Student: The target is a bacterial polymerase nucleotidyl transferase domain-containing protein.

Target sequence: MGRKRNLREVNDFLTDKENLALEELVRKIKGLFGTRVRRLVLYGSKVRGDFDEESDIDILVVLDKISDTERKEIWNFADDMILKHGILISPRVIDTEEMATKRRYGILFYREIEKNGMRL

Starting minibinder: QSSEEEEKLNLAIAKIKLFKKSEAFERIDPLVRDRLETLMQLAEKAKKVKDKAEKVKLLKLILKSFARVFEEYPPSPEDIRRAIDLVMKQ

Predicted structure:
């Protein structure tokens, strides 16, 4: 069964505050960038299930194009989640050209995301 | 106990402030410099939180954010050497 059911499984690994913070960030990104958002992928310990109390929420954000201003907007909103909810979300923000290059060269980091990541 | 942990976290933040005065910091991509400045402002806000347990939690998260920045945007080997040299002179 497909990737759609993984959101329910992730809700079991995330606290209520973590889910709230993640949902707020995802909504903000989709609202700011619309169809330019090519992938939003949750990865790392929260997807693997090997997290602890100090684990952050890792998210890969892939946009068609990316500017420094847009990187800052995503980073700043994630920072707000620290103060607002006490939740660390660590966004990694890249564009589609960088993603394609990383996949072509078989970079282990991106293989892990493809293997274990959950698309949001 | 949280007082001792808070002191360790404040010391770590102070070391980052020292790094900001280094030549290595001046050579960092302006985008990354701006990110580090924003995180420092966030740390200063967290220091003002009255509840000590909450303050410690926030400072830990902010320090982890600093670590993630250096993981994603590592300094050049030369800038690392210069930063080490600066710390060794202290």
């Amino acid at each position: 069964m497909g990737r759609k059911r993984n959101l329910r499984e992730v809700n079991d690994f995330l606290t209520d505050k973590e889910n709230l913070a993640l949902e707020e960030l995802v909504r903000k990104i989709k609202g700011l960038f619309g169809t330019r958002v090519r992938r939003l992928v949750l990865y790392g310990s929260k997807v693997r299930g090997d997290f602890d109390e100090e684990s952050d929420i890792d998210i890969l954000v892939v946009l068609d194009k990316i500017s420094d201003t847009e990187r800052k907007e995503i980073w700043n909103f994630a920072d707000d989640m620290i103060l607002k909810h006490g939740i660390l979300i660590s966004p990694r923000v890249i564009d589609t050209e960088e993603m394609a290059t990383k996949r072509r060269y078989g970079i282990l980091f991106y293989r892990e995301i493809e293997k274990n990541g959950m698309r949001l | 106990q949280s007082s001792e942990e808070e002191e360790k976290l404040n010391l770590a933040i102070a070391k980052i402030k020292l790094f900001k005065k280094s030549e290595a910091f001046e050579r960092i991509d302006p985008l990354v410099r701006d990110r580090l400045e924003t995180l420092m402002q966030l740390a200063e806000k967290a220091k003002k939180v009255k509840d000590k347990a909450e303050k410690v939690k926030l400072l830990k998260l902010i320090l982890k954010s600093f670590a993630r920045v250096f993981e994603e945007y590592p300094p050049s080997p030369e800038d690392i050497r210069r930063a080490i040299d600066l710390v060794m002179k202290q």

Tutor: All structures and binding outcomes here are computed predictions, not measurements.

Student: In the starting binder, our reference, Leu31 touches target Asp68, Lys72 and Trp75; Arg35, target Trp75 and Asp79; Leu42, target Asp79 and Leu83; and Lys57, target Gly86. Does Leu31Gln/Arg35Asn/Leu42Met/Lys57Arg enhance binding?

Tutor: No, predicted binding falls sharply, and no reliable pose emerges. Losing nonpolar contact and the salt bridge to target Asp79 may contribute.

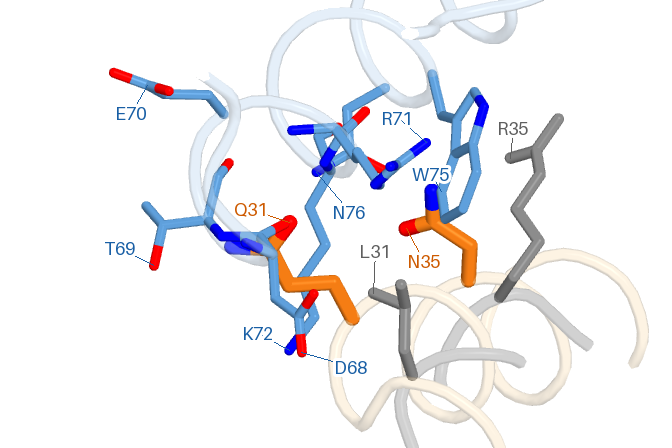
Leu31Gln/Arg35Asn overlaid on the reference pose near target Lys72 and Trp75, with old side chains gray, new ones orange and target residues blue. The close-ups each come from a single predicted structure, whose polar contacts are dashed; some don't hold up in repeat predictions, and the text doesn't count them.

Student: Binder Leu42 meets target Asp79 and Leu83, and Tyr73 meets target Trp75. Would Leu42Ala/Tyr73Asn hurt binding?

Tutor: Yes, it's predicted to hurt. Alanine only grazes its neighbors, and binder positions 73 and 31 both lose target Trp75, suggesting poorer packing.

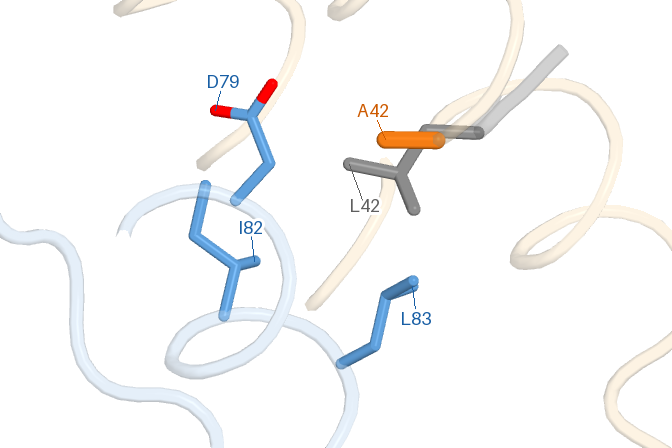
Leu42Ala beside target Asp79, Ile82 and Leu83.

Student: Is Leu31Asn/Leu61Ile/Arg68Met/Glu72Asp affinity-enhancing or affinity-reducing? Besides binder Leu31's contacts, Leu61 covers target Ile82, Gly86 and Leu88, Arg68 pairs with target Asp56 and Asp58, and Glu72 touches target Arg92.

Tutor: Expected to be reducing. The binder shifts. Isoleucine keeps its partners, but methionine cannot form salt bridges, and the new aspartate approaches target Asp58, probably causing repulsion.

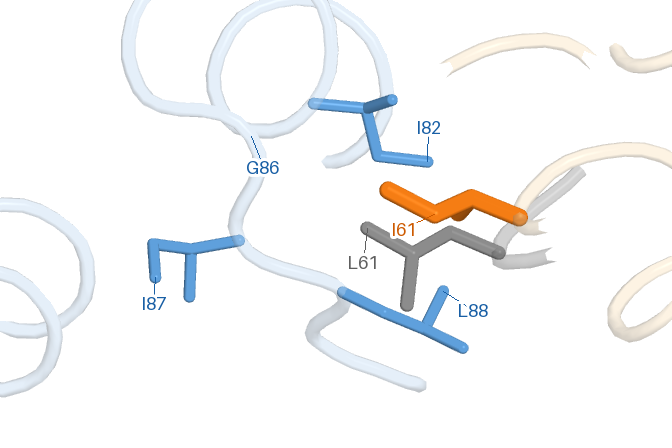
Leu61Ile beside target Ile82, Gly86 and Leu88.

Student: Should I expect Leu42Phe/Ser65Leu to boost binding? The leucine lies against target Asp79 and Leu83, while the serine skims target Ile82 and Leu88.

Tutor: No, expect a decline. Both new side chains contact target Ile82, but binder Leu58 loses it, perhaps through crowding.

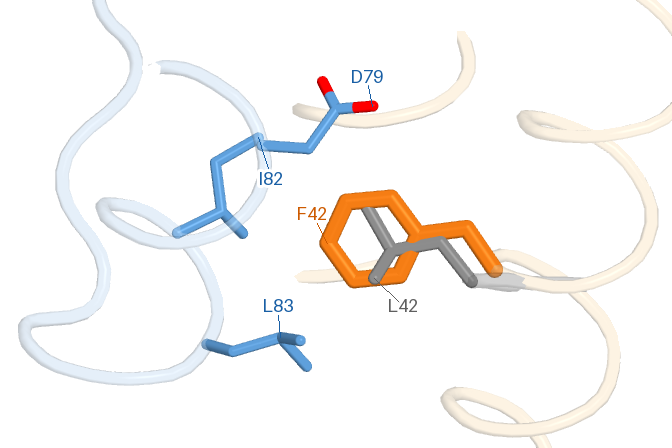
Leu42Phe beside target Asp79, Ile82 and Leu83.

Student: Leu42Thr/Lys57Arg/Leu61Ala/Tyr73Ser replaces residues touching target Leu83, Gly86, Leu88 and Trp75, respectively. Does it enhance binding?

Tutor: No, predicted binding drops greatly. In a shifted pose, threonine and arginine hydrogen-bond to the target, but alanine and serine make little contact. Lost packing may outweigh those bonds.

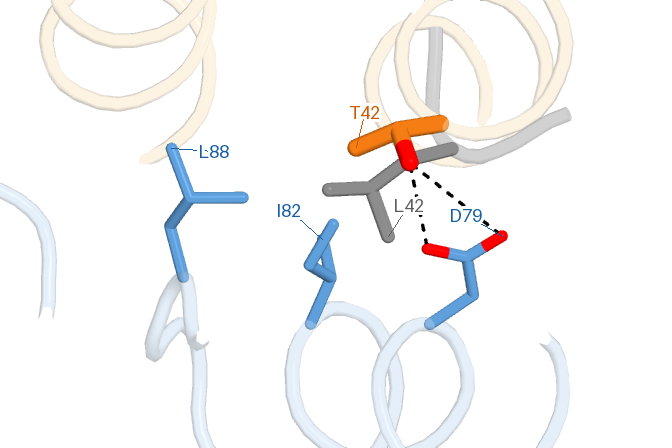
Leu42Thr near target Asp79, Ile82 and Leu88, with the old binder overlaid on the new pose.

Student: Would Leu39Arg/Leu42Met/Leu58Asp/Leu61Ile hurt? Binder Leu39 hardly reaches target Asp79, while the other leucines cover the patch around target Ile82 and Leu83.

Tutor: Yes, it's predicted to hurt badly, leaving no trustworthy pose. Putting charges in place of leucines could disturb the interface or the binder's fold.

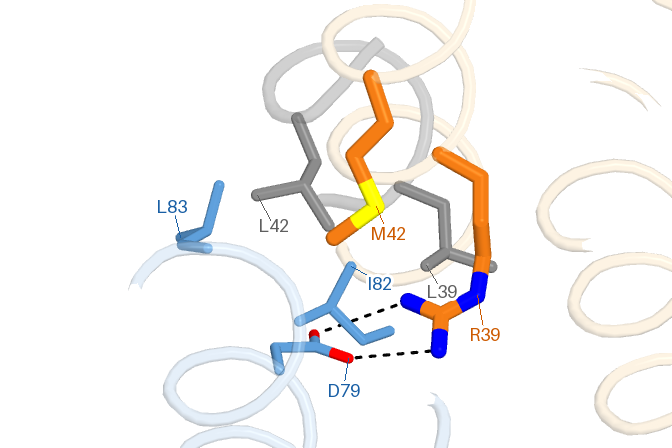
Leu42Met/Leu39Arg near target Asp79, Ile82 and Leu83.

Student: Is Leu61Phe/Arg68His enhancing or reducing? The leucine contacts target Ile82, Gly86 and Leu88; the arginine bridges target Asp56 and Asp58.

Tutor: Expected to be reducing. Phenylalanine retains only target Leu88. Histidine hydrogen-bonds to target Asp56 and Ser90 but, being mostly neutral, probably suits this acidic patch less.

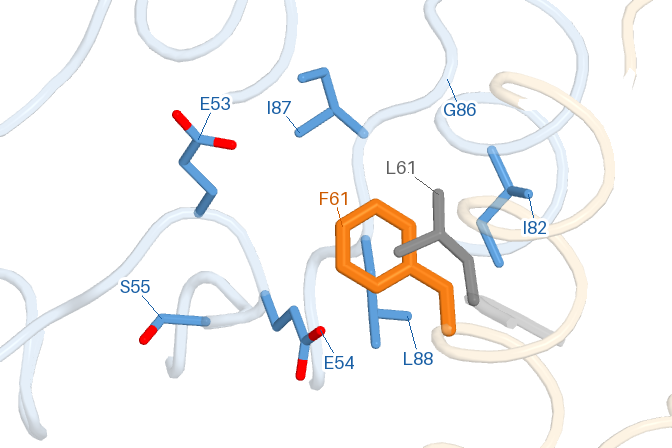
Leu61Phe among target Glu54, Ile82 and Leu88.

Student: Binder Leu39 grazes target Asp79, while Lys64 hydrogen-bonds to target Glu54's backbone and touches target Leu88. Should I expect a boost from Leu39Glu/Lys64Glu?

Tutor: No, expect a steep decline. The binder's placement is uncertain, but this acidic surface plausibly repels added glutamates.

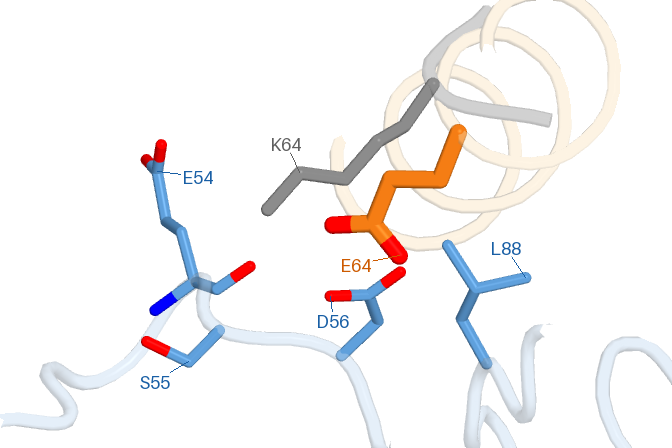
Lys64Glu overlaid on the reference pose near target Glu54, Asp56 and Leu88.

Student: Does Asp34Gly/Lys57Leu/Lys60Ser/Leu61Lys enhance binding? Binder Asp34 and Lys60 form salt bridges with target Lys72 and Glu54, respectively; the other two touch target Gly86.

Tutor: No, predicted binding is about the same. Both bridges vanish, so they seem dispensable. The new lysine still rests on target Leu88, perhaps using its hydrocarbon stem.

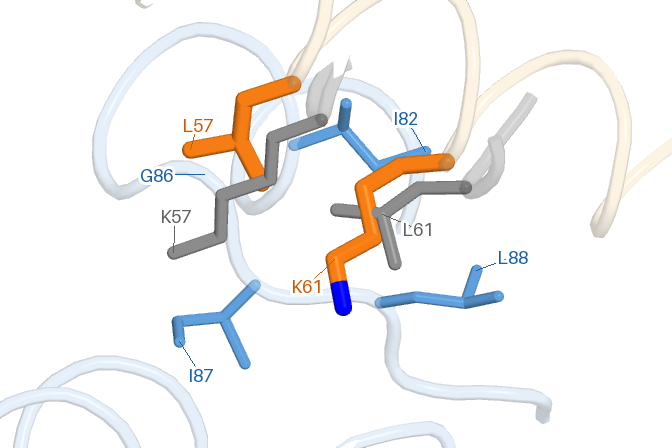
Leu61Lys/Lys57Leu beside target Ile82, Gly86 and Leu88.

Student: Would Arg35Leu/Leu42Val/Lys60Met/Lys64Glu hurt? The first two positions contact target Asp79, and both lysines contact target Glu54.

Tutor: Yes, it's predicted to hurt severely. There is no dependable pose to inspect, though losing so much positive charge probably matters opposite these acids.

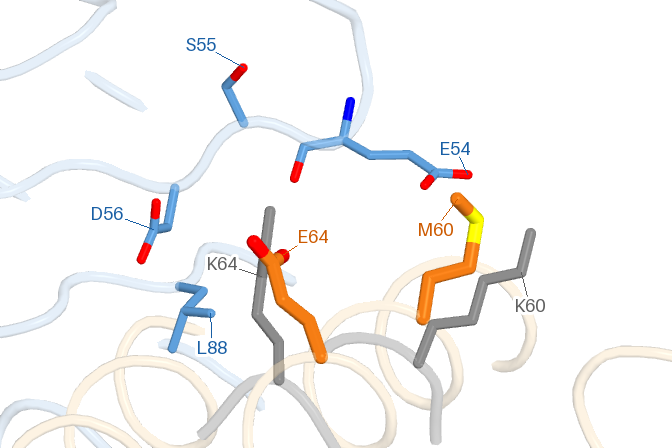
Lys64Glu/Lys60Met overlaid on the reference pose near target Glu54, Asp56 and Leu88.

Student: Is Leu31Ser/Thr38Ser/Leu42Ile/Lys60Arg enhancing or reducing? The leucines touch target Trp75 and Leu83, respectively, the threonine skims target Asn76 and Asp79, and the lysine pairs with target Glu54.

Tutor: Expected to be strongly reducing, with the pose unresolved. Leu31Ser is the least conservative substitution, but its effect isn't isolated.

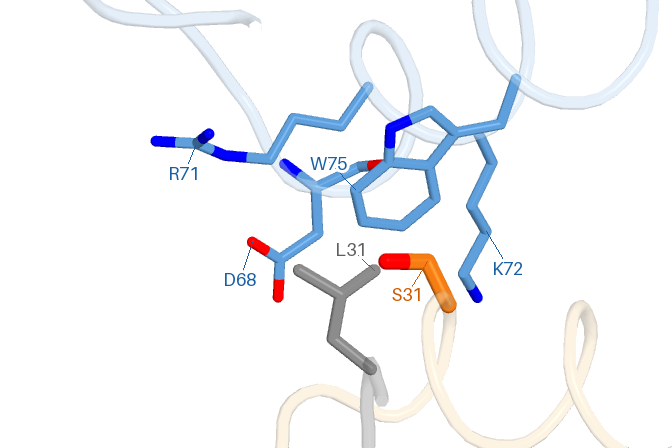
Leu31Ser overlaid on the reference pose near target Asp68, Lys72 and Trp75.

Student: Should I expect Leu61Asn/Arg68Lys to boost binding? It replaces the leucine on target Ile82 and Leu88 and the arginine bridging target Asp56 and Asp58.

Tutor: No, expect little change, probably because those contacts all survive. Lysine preserves the charge, and asparagine also hydrogen-bonds to target Gly86's backbone.

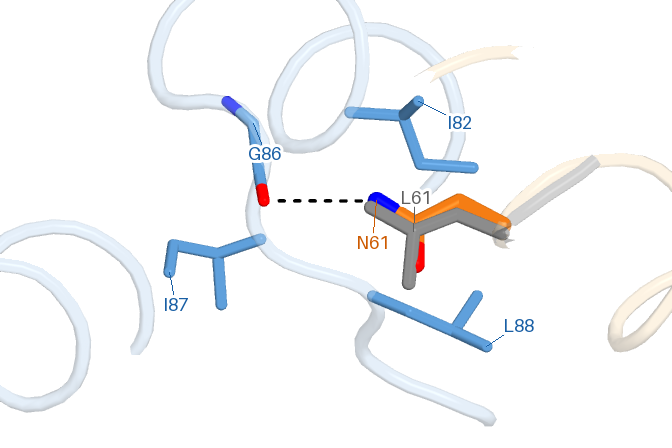
Leu61Asn beside target Ile82, Gly86 and Leu88.

Student: Binder Leu18 has no consistent target contact, and Leu58 touches target Ile82. Does Leu18Glu/Leu58Ala enhance binding?

Tutor: Yes, it enhances predicted binding and becomes the reference. Alanine makes little contact, but binder Lys45 reaches target Leu83, Ile62 reaches target Ile82, and Lys57 hydrogen-bonds to target Gly86's backbone. A smaller side chain may let neighbors settle closer, though the glutamate could also contribute.

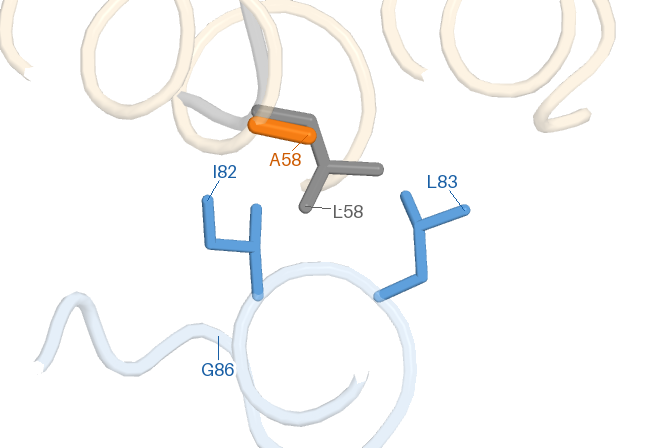
Leu58Ala beside target Ile82, Leu83 and Gly86.

Student: Would adding Gln1Gly/Thr38Met/Leu42Thr/Lys57Arg hurt? The glutamine lacks a steady partner, threonine skims target Asn76 and Asp79, leucine touches target Asp79 and Leu83, and lysine bonds to target Gly86.

Tutor: No, it's actually predicted to help, and this becomes the reference. Methionine lies against target Lys72, Trp75 and Asn76, threonine keeps target Leu83, and arginine keeps the backbone bond, although binder Lys60 loses its salt bridge. Methionine's longer nonpolar reach is a plausible cause, but no trial tests it alone.

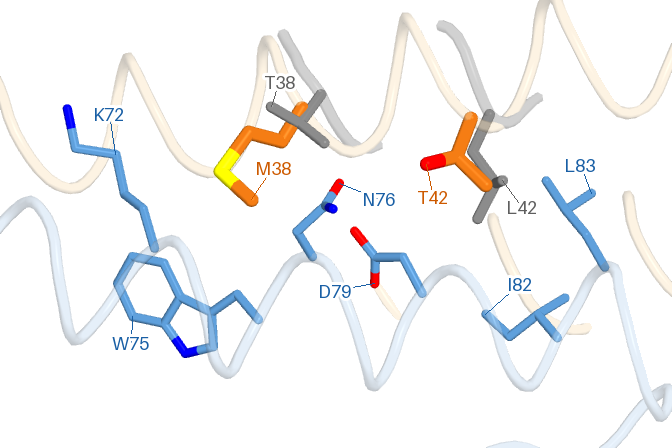
Thr38Met/Leu42Thr along target Lys72, Trp75, Asn76 and Leu83.

Student: Is Leu39Lys/Ile62Val/Glu72Pro/Tyr73Arg enhancing or reducing? In order, the old residues graze target Asp79, touch target Ile82, touch target Arg92, and graze target Arg71 and Trp75.

Tutor: Expected to be reducing. The pose moves, and binder Lys39 pairs with target Asp79 while binder Arg35 loses that bridge. Proline scarcely reaches target Arg92 and may distort its own helix.

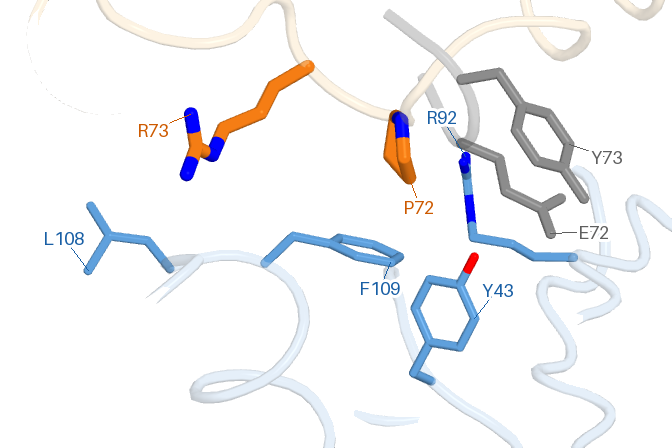
Tyr73Arg/Glu72Pro near target Arg92 and Phe109, with the old binder overlaid on the new pose.

Student: Binder Asp34 pairs with target Lys72, and Ala58 skims target Ile82. Should I expect a boost from Asp34Gly/Ala58Lys?

Tutor: No, expect no real change. Lysine contacts target Ile82, Leu83 and Gly86, adding a backbone hydrogen bond, but glycine forfeits the salt bridge and binder Arg57 nears target Lys17. Gains and losses may cancel.

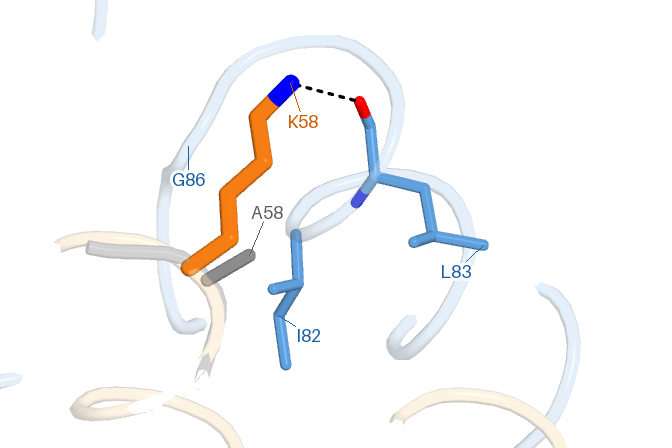
Ala58Lys beside target Ile82, Leu83 and Gly86.

Student: Does Asp34Asn/Leu39Met/Leu61Tyr/Tyr73Ile enhance binding? Binder Asp34 pairs with target Lys72, and Leu61 covers target Ile82 and Gly86 through Leu88; the others make only glancing contact.

Tutor: No, predicted binding falls greatly. Asparagine loses the bridge, tyrosine misses target Ile87, and methionine and isoleucine lack steady partners. With other contacts gained, this doesn't fully explain the drop.

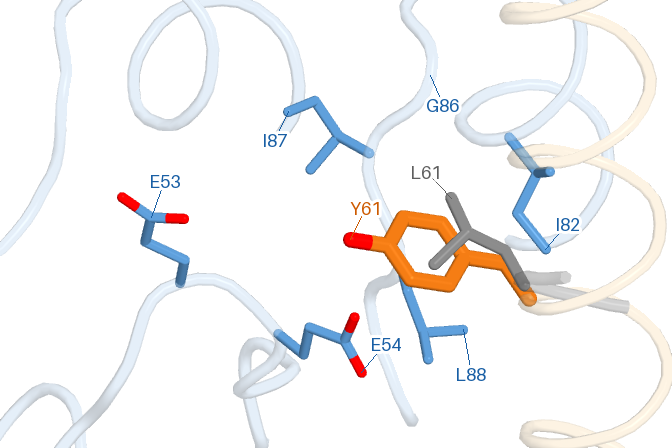
Leu61Tyr among target Ile82, Gly86, Ile87 and Leu88.

Student: Would Leu31Lys/Leu39Asn/Arg57His/Lys64Asn hurt? Binder Leu31 contacts target Asp68, Arg71, Lys72 and Trp75, and Leu39 grazes target Asp79. The arginine and lysine bond to the target backbone at Gly86 and Glu54.

Tutor: Yes, it's predicted to hurt badly. Histidine keeps its bond, but binder Lys31 retains only target Arg71, and binder Asn64 loses the backbone bond. Both losses may contribute.

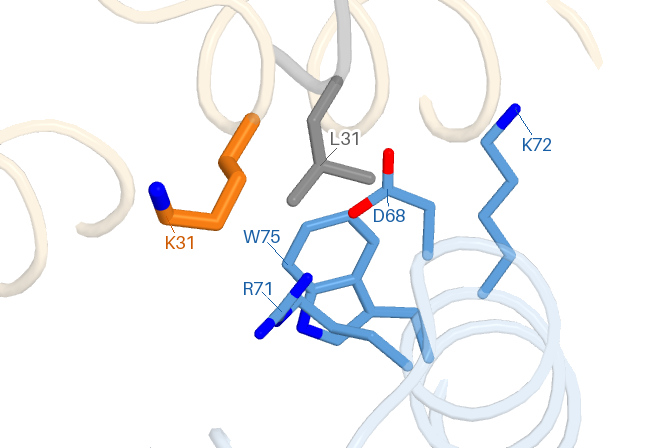
Leu31Lys beside target Asp68, Arg71, Lys72 and Trp75.

Student: Which design comes out best overall?

Tutor: The predictions favor the one carrying Leu18Glu/Leu58Ala plus Gln1Gly/Thr38Met/Leu42Thr/Lys57Arg, whose interface is confidently modelled.

Final sequence: GSSEEEEKLNLAIAKIKEFKKSEAFERIDPLVRDRLEMLMQTAEKAKKVKDKAEKVRALKLILKSFARVFEEYPPSPEDIRRAIDLVMKQ

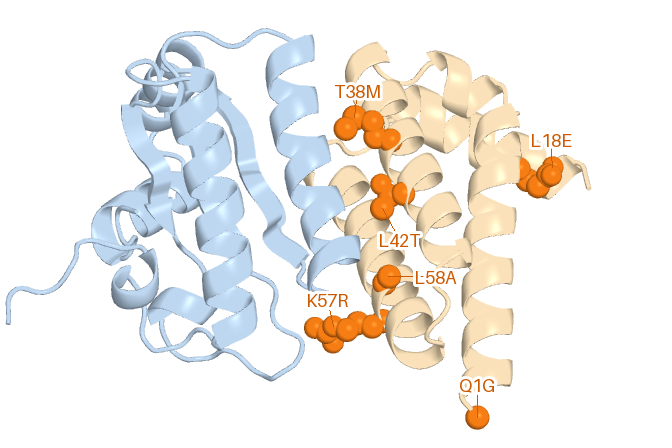
The final complex, with the target pale blue, the binder pale orange and side chains differing from the start as orange spheres.

Student: What does this target want from a binder?

Tutor: The predictions favor nonpolar side chains at binder positions 31 and 38, against the target helix around Lys72 and Trp75. They also favor positive ones at 35, facing target Asp79; at 64, by target Glu54; and at 68, where arginine or lysine pairs with target Asp56 and Asp58.

Binder Thr42, Lys45, Arg57, Leu61 and Ile62 cover the target stretch from Ile82 to Leu88. Extra bulk there isn't reliably helpful: binder position 58 accepts alanine or lysine, and 61 tolerates lysine or asparagine, whereas variants with aromatics at 42 or 61 fare worse.

The predictions disfavor polar residues at binder position 31, losing positive charge at 35, 64 or 68, and replacing binder Leu39 or Tyr73, despite their slight final contacts. Every trial combines substitutions, so each of these preferences is an inference.